The target is an Rrf2 family transcriptional regulator.

Target sequence: MLSAKTEYACLALVRLAAEHASGQPVQGRRLAAEEGIPEGFLVQILQELKRLGLVVSTRGACGGYRLARDPDELSLGEVLDLVDGPPSGAGCVAKPSPLGEAVAEALIESASAERQRLRGVTLADVAAQATAPGGMYYI

Starting minibinder: SKISEEAWEIYEKDGNFAEFLKMLSREQLKEFLKDLEKWTEENKDRYPEEALEINYEEIKMVKEALAQ

Folding the sequences together gives this model.
Amino acid sequence: MLSAKTEYACLALVRLAAEHASGQPVQGRRLAAEEGIPEGFLVQILQELKRLGLVVSTRGACGGYRLARDPDELSLGEVLDLVDGPPSGAGCVAKPSPLGEAVAEALIESASAERQRLRGVTLADVAAQATAPGGMYYI
Amino acid sequence: SKISEEAWEIYEKDGNFAEFLKMLSREQLKEFLKDLEKWTEENKDRYPEEALEINYEEIKMVKEALAQ
Repeated sequence: MLSAKTEYACLALVRLAAEHASGQPVQGRRLAAEEGIPEGFLVQILQELKRLGLVVSTRGACGGYRLARDPDELSLGEVLDLVDGPPSGAGCVAKPSPLGEAVAEALIESASAERQRLRGVTLADVAAQATAPGGMYYI
Repeated sequence: SKISEEAWEIYEKDGNFAEFLKMLSREQLKEFLKDLEKWTEENKDRYPEEALEINYEEIKMVKEALAQ
């Protein structure tokens, strides 16, 4: 299960992807209100995304946040690699038994396969599905 | 009264809540606190604790600023 930070980071990035073609930055307060993210939490997330090179900010009355890269060239898998790190089980907890290590290896292999699949899913893909005319999900 | 865009930029783009608070009048601090507490209370059961942790820390900081 993804952490709340990671889920909201993905949501913020997809929302910026949906706006990217307009060339217009998105204000943090507007992003928080539209996507239902607690604003203080979103500020922390956006600072981390900026440090990771995933977003840029501009100042001034017409400023805000934009993706730093083309949404067609940035996958959810890459985002998870940067924000959440490698698939779960990457050395956080000691494994005291050979059977425990075997269980951990099986779980890591499954998480790695999931991550690899997400490397084929771009931010643009996700944004297009959610905003497509004719609503593939709710029409 | 309306908080300036310059103050919002310190908060949202620089991530510096302490400096943001220094730019607010005492009346603006009271209004910000009231709105933040109301929002947080109304939404506390809709979000995991991790997502609201910042709200509680910000409430504490505004209260400390007002106590001075």

Every structure and outcome here is a computed prediction, not a measurement.

## Mutant 1: Ile54Leu

Ile54Leu, in the binder's fourth helix, is predicted to be very harmful. Ile54 rests against the target's Gly40, Phe41 and Gln44, but with leucine the binder cannot be placed reliably. The two side chains are equal in size and similarly hydrophobic, so shape is the likely problem: leucine branches farther from the backbone and may crowd the target helix.

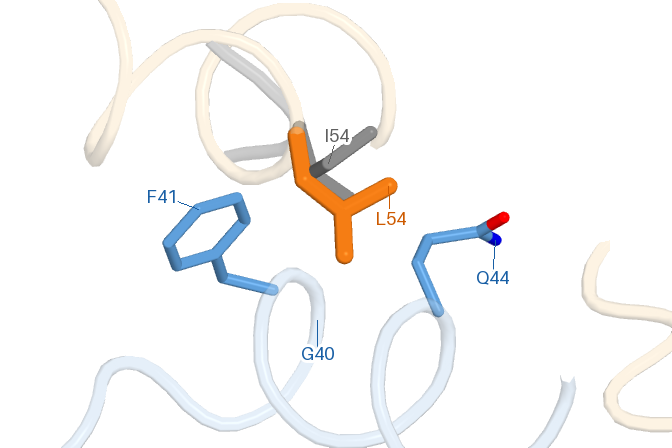
Ile54Leu overlaid on the incumbent's pose, with the old side chain in gray, the new one in orange and target Gly40, Phe41 and Gln44 in blue. These views use one predicted model apiece and draw its polar contacts as dashes; the discussion ignores those that don't recur across predictions.

## Mutant 2: Glu5Gln

In the binder's first helix, Glu5Gln ranks far lower than the incumbent, which is still the starting design. Glu5 forms a salt bridge with target Arg29, while the mutant has no dependable binding mode. Glutamine keeps the shape of glutamate but is neutral, which suggests that negative charge matters here.

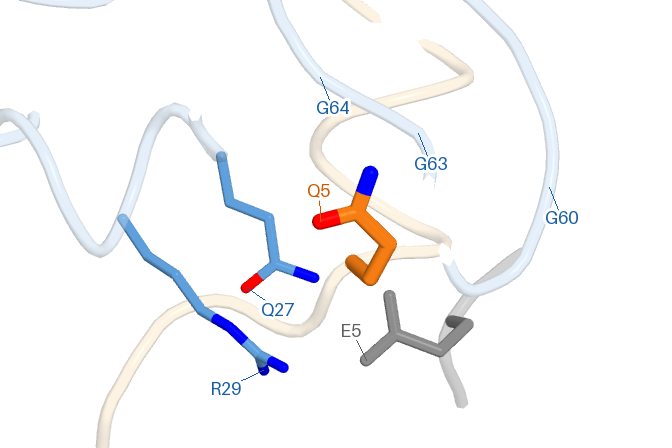
Glu5Gln with target Gln27, Arg29 and Gly60.

## Mutant 3: Ala51Arg

The predicted effect of Ala51Arg, in helix 4, is strongly negative. The small alanine lies against target Phe41, and the arrangement of the complex becomes uncertain once it is replaced. A long, charged arginine is probably hard to accommodate where only a methyl group meets the target.

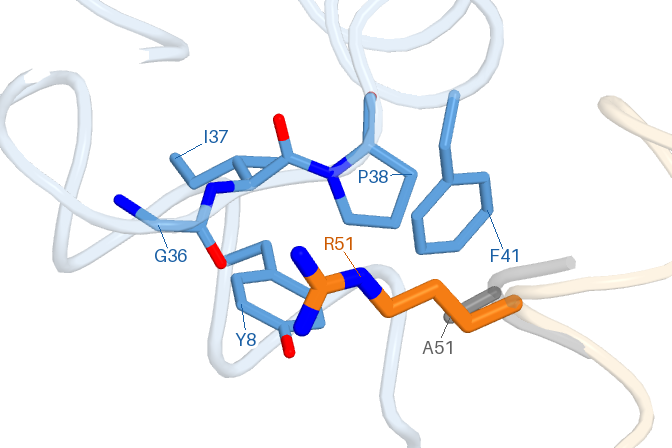
Ala51Arg overlaid on the incumbent's pose, near target Tyr8, Pro38 and Phe41.

## Mutant 4: Asp14Asn

Asp14Asn, at the end of helix 1, is predicted to diminish binding sharply. The aspartate pairs with the positive charge of target Arg59. Asparagine can form hydrogen bonds but no salt bridge, a plausible reason why the mutant finds no convincing position on the target.

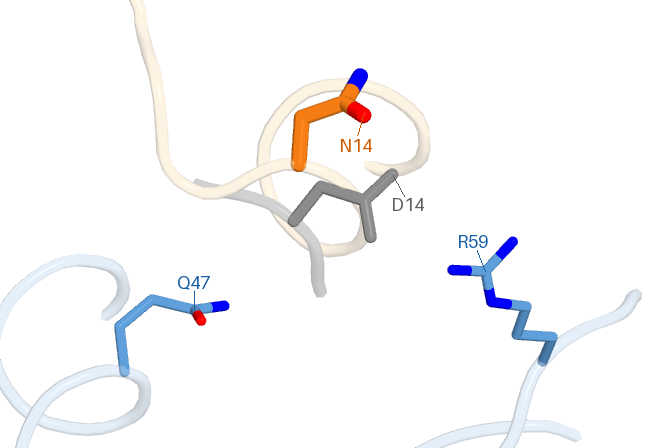
Asp14Asn beside target Gln47 and Arg59.

## Mutant 5: Ala51Asp

Ala51Asp is far inferior to the incumbent by the score. Alanine's contact with target Phe41 gives way to a complex too uncertain to interpret. Aspartate is much shorter than arginine and opposite in charge, yet it also fares badly, so this helix 4 position seems to prefer something small and nonpolar.

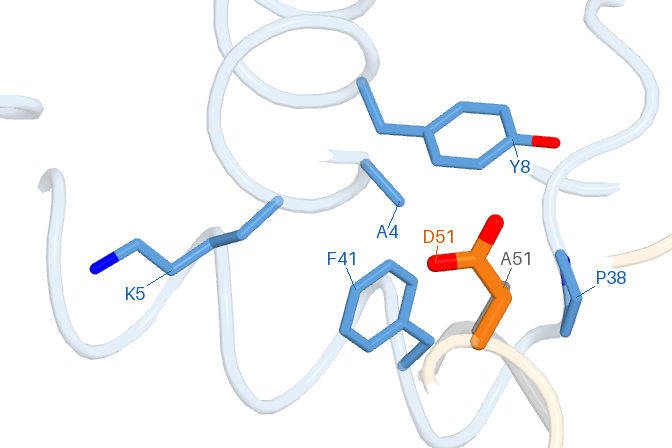
Ala51Asp superimposed on the incumbent's pose, with target Tyr8, Pro38 and Phe41.

## Mutant 6: Gly15Ala

Gly15Ala, in the loop after helix 1, ranks much lower. Gly15 only grazes target Val43 and Gln47, yet adding a methyl group leaves the binder's placement in doubt. Glycine can adopt backbone angles that strain other residues, so the loop may need that freedom, or it may simply lack room for a side chain.

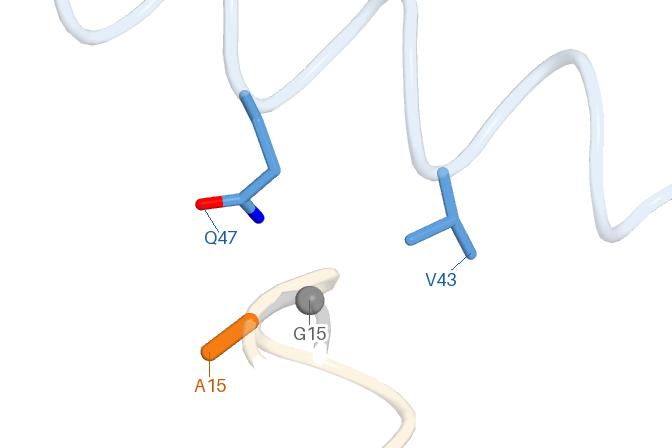
Gly15Ala overlaid on the incumbent's pose, next to target Val43 and Gln47.

## Mutant 7: Glu9Leu

The helix 1 replacement Glu9Leu is predicted to be severely harmful. Glu9 lies along target Arg59, forms a salt bridge with it and accepts a hydrogen bond from the backbone of target Gly60. No trustworthy complex emerges with leucine, which could supply packing but neither polar interaction. The carboxylate is probably what counts.

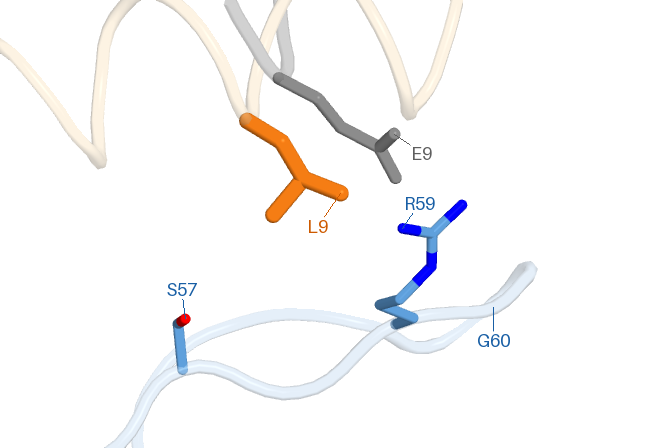
Glu9Leu with target Ser57, Arg59 and Gly60.

## Mutant 8: Glu50Ala

Glu50Ala, in helix 4, has a large negative predicted effect. Glu50 leans on target Phe41, and trimming it leaves the binding mode unresolved. Although glutamate is charged, its methylene groups can cover part of an aromatic ring, and alanine may be too short to do the same.

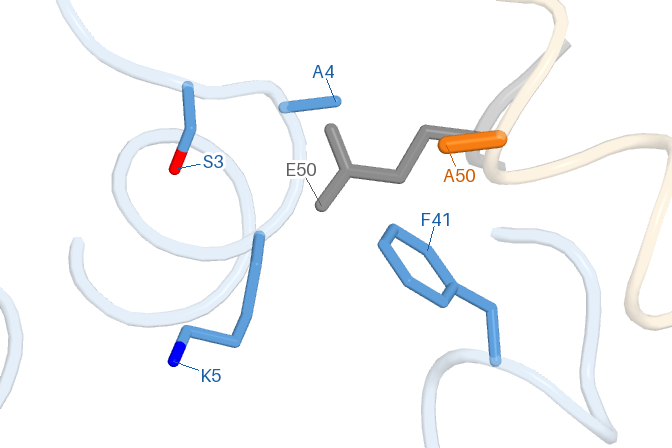
Glu50Ala superimposed on the incumbent's pose, near target Ala4, Lys5 and Phe41.

## Mutant 9: Trp8Tyr

With Trp8Tyr in helix 1, the design ranks far lower. Trp8 sits against target Arg29, whereas the tyrosine mutant cannot be positioned with any certainty. Aromatic rings make good partners for arginine, and the broad indole may offer a surface that tyrosine's single ring cannot match.

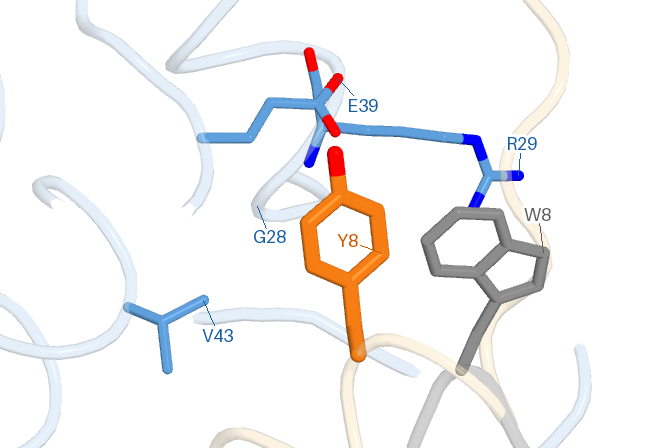
Trp8Tyr among target Gly28, Arg29, Glu39 and Val43.

## Mutant 10: Ile54Val

Ile54Val is predicted to boost binding, and this mutant becomes the incumbent. Valine touches target Gly40, Phe41 and Gln44 just as isoleucine does, so the contacts alone do not explain the gain. Unlike leucine, it keeps the branch next to the backbone, and being one carbon smaller, it may fit more comfortably against the target helix.

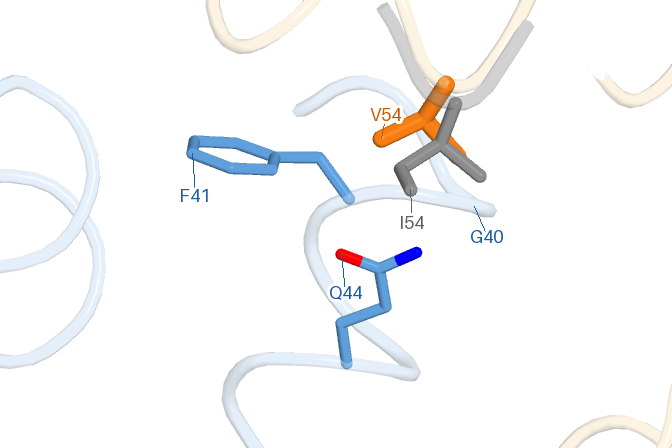
Ile54Val facing target Gly40, Phe41 and Gln44.

## Mutant 11: Lys13Leu

Lys13Leu, in helix 1, ranks higher than the Val54 incumbent and is carried forward. Both residues use their backbone to hydrogen-bond with target Gln47 and Lys50, and both nestle against target Arg59 and Tyr65. Leucine gives up lysine's packing and hydrogen bond with target Thr58 and touches target Gly64. The likely benefit is that it fills the site without bringing a positive charge close to the target's Lys50 and Arg59.

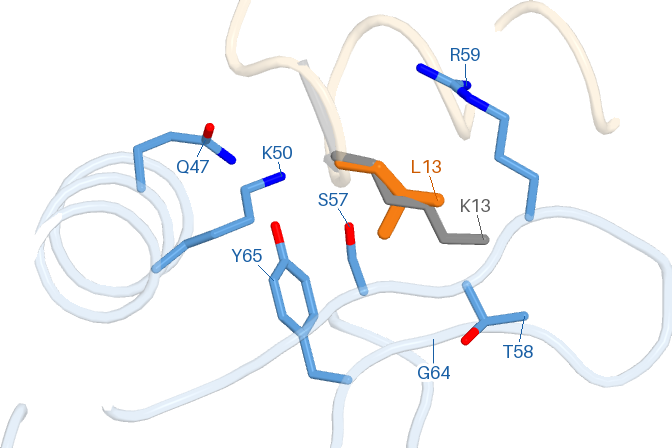
Lys13Leu surrounded by target Gln47, Lys50, Thr58, Arg59, Gly64 and Tyr65.

## Mutant 12: Glu58Asp

Glu58Asp, in helix 4, is predicted to be very harmful. Glu58 makes only glancing contact with target Gly40, yet shortening it by one methylene group leaves no reliable model of the complex. The charge is unchanged, and so faint a contact does not account for so large an effect.

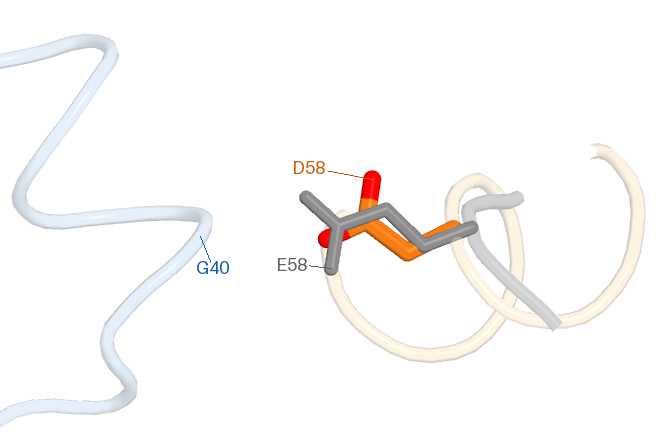
Glu58Asp overlaid on the incumbent's pose, beside target Gly40.

## Mutant 13: Gly15Val

By the score, the loop replacement Gly15Val is far inferior. Glycine's light touch on target Val43 and Gln47 disappears, valine finds no lasting partner, and the binder shifts. Binder Glu12 gains a hydrogen bond to the backbone of target Gly28, but the backbones of binder Glu12 and Leu13 lose theirs to target Gln47, and Leu13 leaves target Gly64. Together with Gly15Ala, this suggests that glycine lets the end of helix 1 seat closely.

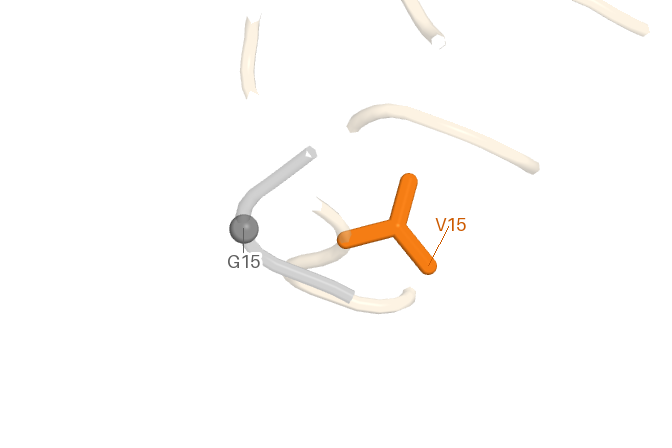
Gly15Val, with the incumbent binder superimposed on the mutant's pose and no target residue near enough to draw.

## Mutant 14: Glu5Asp

Glu5Asp is predicted to be harmless, ranking about level with the incumbent, so Glu5 stays. The shorter aspartate loses the salt bridge to target Arg29 and makes no persistent contact of its own. That bridge therefore looks dispensable in this design. Given the result for neutral glutamine, albeit in an earlier incumbent, negative charge on this part of helix 1 may matter more than direct pairing.

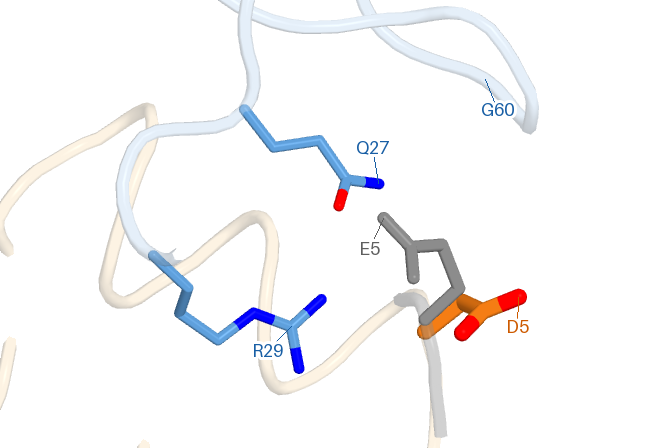
Glu5Asp with target Gln27, Arg29 and Gly60.

## Mutant 15: Trp39Glu

The predicted effect of Trp39Glu, in the binder's third helix, is positive, and the replacement joins Val54 and Leu13 in the incumbent. Tryptophan rests on target Pro38, while the new glutamate only brushes Pro38 and the target's own Glu39.

Other contacts rearrange. Binder Glu12 gains a hydrogen bond to the backbone of target Gly28 and packing against target Glu39. Binder Arg46 takes over the hydrogen bond to the backbone of target Gly36 from binder Tyr47, which no longer touches that glycine, and binder Val54 loses contact with target Gln44. Removing the bulky ring may let the rest of the interface settle more favorably.

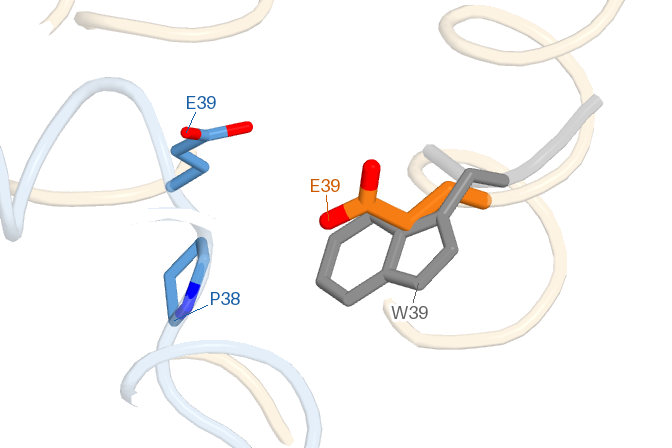
The binder's Trp39Glu next to target Pro38 and Glu39.

## Mutant 16: Glu39Val

Glu39Val, at the same binder position, has essentially no predicted effect and is not kept. Glutamate's faint contacts with target Pro38 and Glu39 vanish, and binder Glu12 no longer lies against target Glu39. Since valine serves about as well as glutamate, the preceding gain probably owes more to removing tryptophan than to adding a charge.

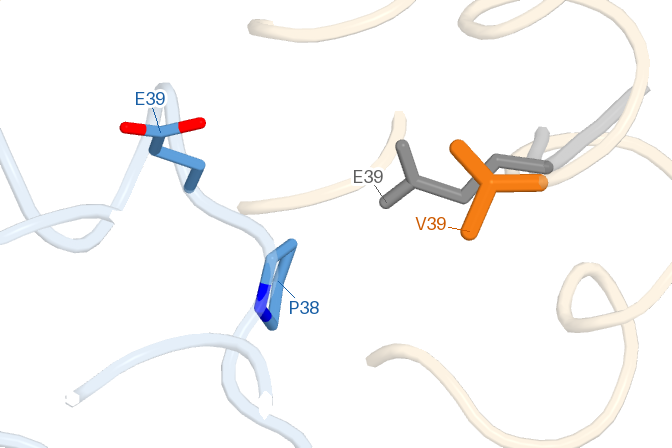
The binder's Glu39Val alongside target Pro38 and Glu39.

## Mutant 17: Glu58Ile

Glu58Ile is predicted to diminish binding greatly. Isoleucine loses glutamate's marginal contact with target Gly40, but the larger changes appear in helix 1. Binder Trp8 moves from target Arg29 to target Glu39 and Gly40, binder Tyr11 gains a hydrogen bond to target Gln44, and binder Glu9 loses its packing and salt bridge with target Arg59. With aspartate also ranking poorly, Glu58 may support the interface indirectly, though how is unclear.

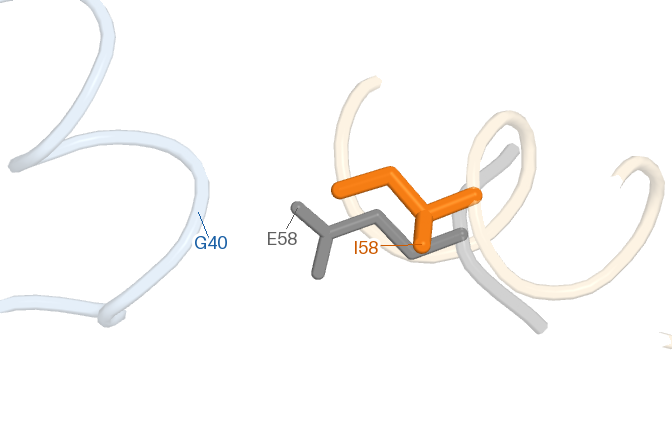
Glu58Ile near target Gly40.

## Mutant 18: Tyr47Phe

Tyr47Phe, in the loop between helices 3 and 4, ranks about the same as the incumbent, which keeps its tyrosine. Either ring lies against target Pro38, a common kind of pairing between an aromatic residue and proline. The hydroxyl group appears to add little in this design.

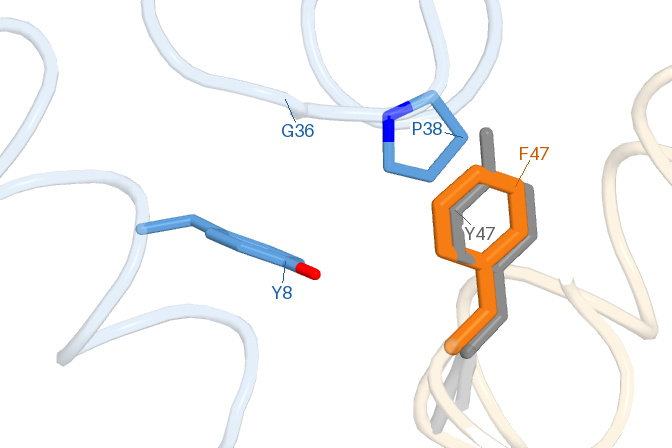
Tyr47Phe with target Tyr8, Gly36 and Pro38.

## Mutant 19: Leu13Ala

Leu13Ala ranks lower, so leucine remains. Alanine still touches target Arg59 and keeps the backbone hydrogen bond to target Lys50, but it loses the bond to target Gln47 and the packing against target Gly64 and Tyr65. Nearby, binder Glu9 loses its salt bridge to Arg59, and binder Glu12 stops packing against target Arg29 and Glu39. New contacts from binder Glu9 to target Gly60 and from binder Val54 to target Gln44 apparently do not compensate. Leucine's bulk probably helps hold helix 1 in place.

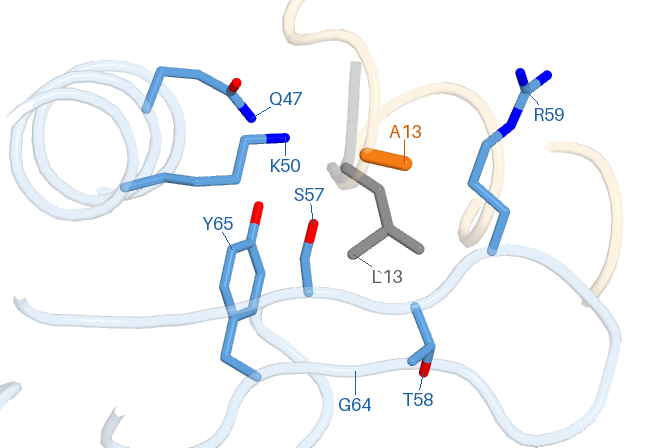
Leu13Ala among target Gln47, Lys50, Arg59, Gly64 and Tyr65.

## What the target wants from a binder

The best design overall carries Lys13Leu, Trp39Glu and Ile54Val. It ranks far higher than the starting design, and its interface is predicted with confidence.

Final sequence: SKISEEAWEIYELDGNFAEFLKMLSREQLKEFLKDLEKETEENKDRYPEEALEVNYEEIKMVKEALAQ

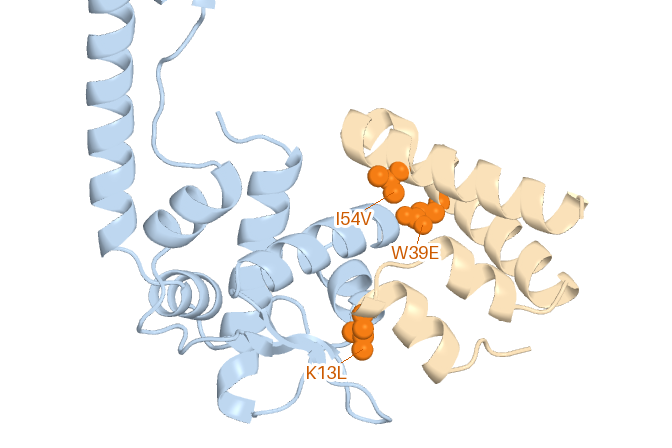
The whole final complex, with the target in pale blue, the binder in pale orange and the side chains from Lys13Leu, Trp39Glu and Ile54Val as orange spheres.

The predictions favor an acidic first helix facing the target's Arg29 and Arg59. Binder Glu9 and Asp14 pair with Arg59, while Trp8 offers Arg29 a broad aromatic surface and position 5 accepts either acidic residue. Binder Glu12 also pairs with Arg29 and bonds to the target backbone, although no mutant tests it. At binder position 13, leucine against target Arg59, Gly64 and Tyr65 outranks both charged lysine and small alanine.

Around the target's Pro38, Gly40 and Phe41, the predictions favor close packing with modest bulk: alanine at binder position 51, valine at 54, and glutamate rather than alanine at 50. Tyrosine and phenylalanine both serve at binder position 47, and glutamate or valine is preferred to tryptophan at 39.

The binder changes they disfavor are neutralizing positions 5, 9 or 14, shrinking the ring at 8, placing a charge at 51 and using leucine at 54. They also favor keeping Gly15 and Glu58. Both hardly meet the target, yet every replacement tried at either position is predicted to be very harmful.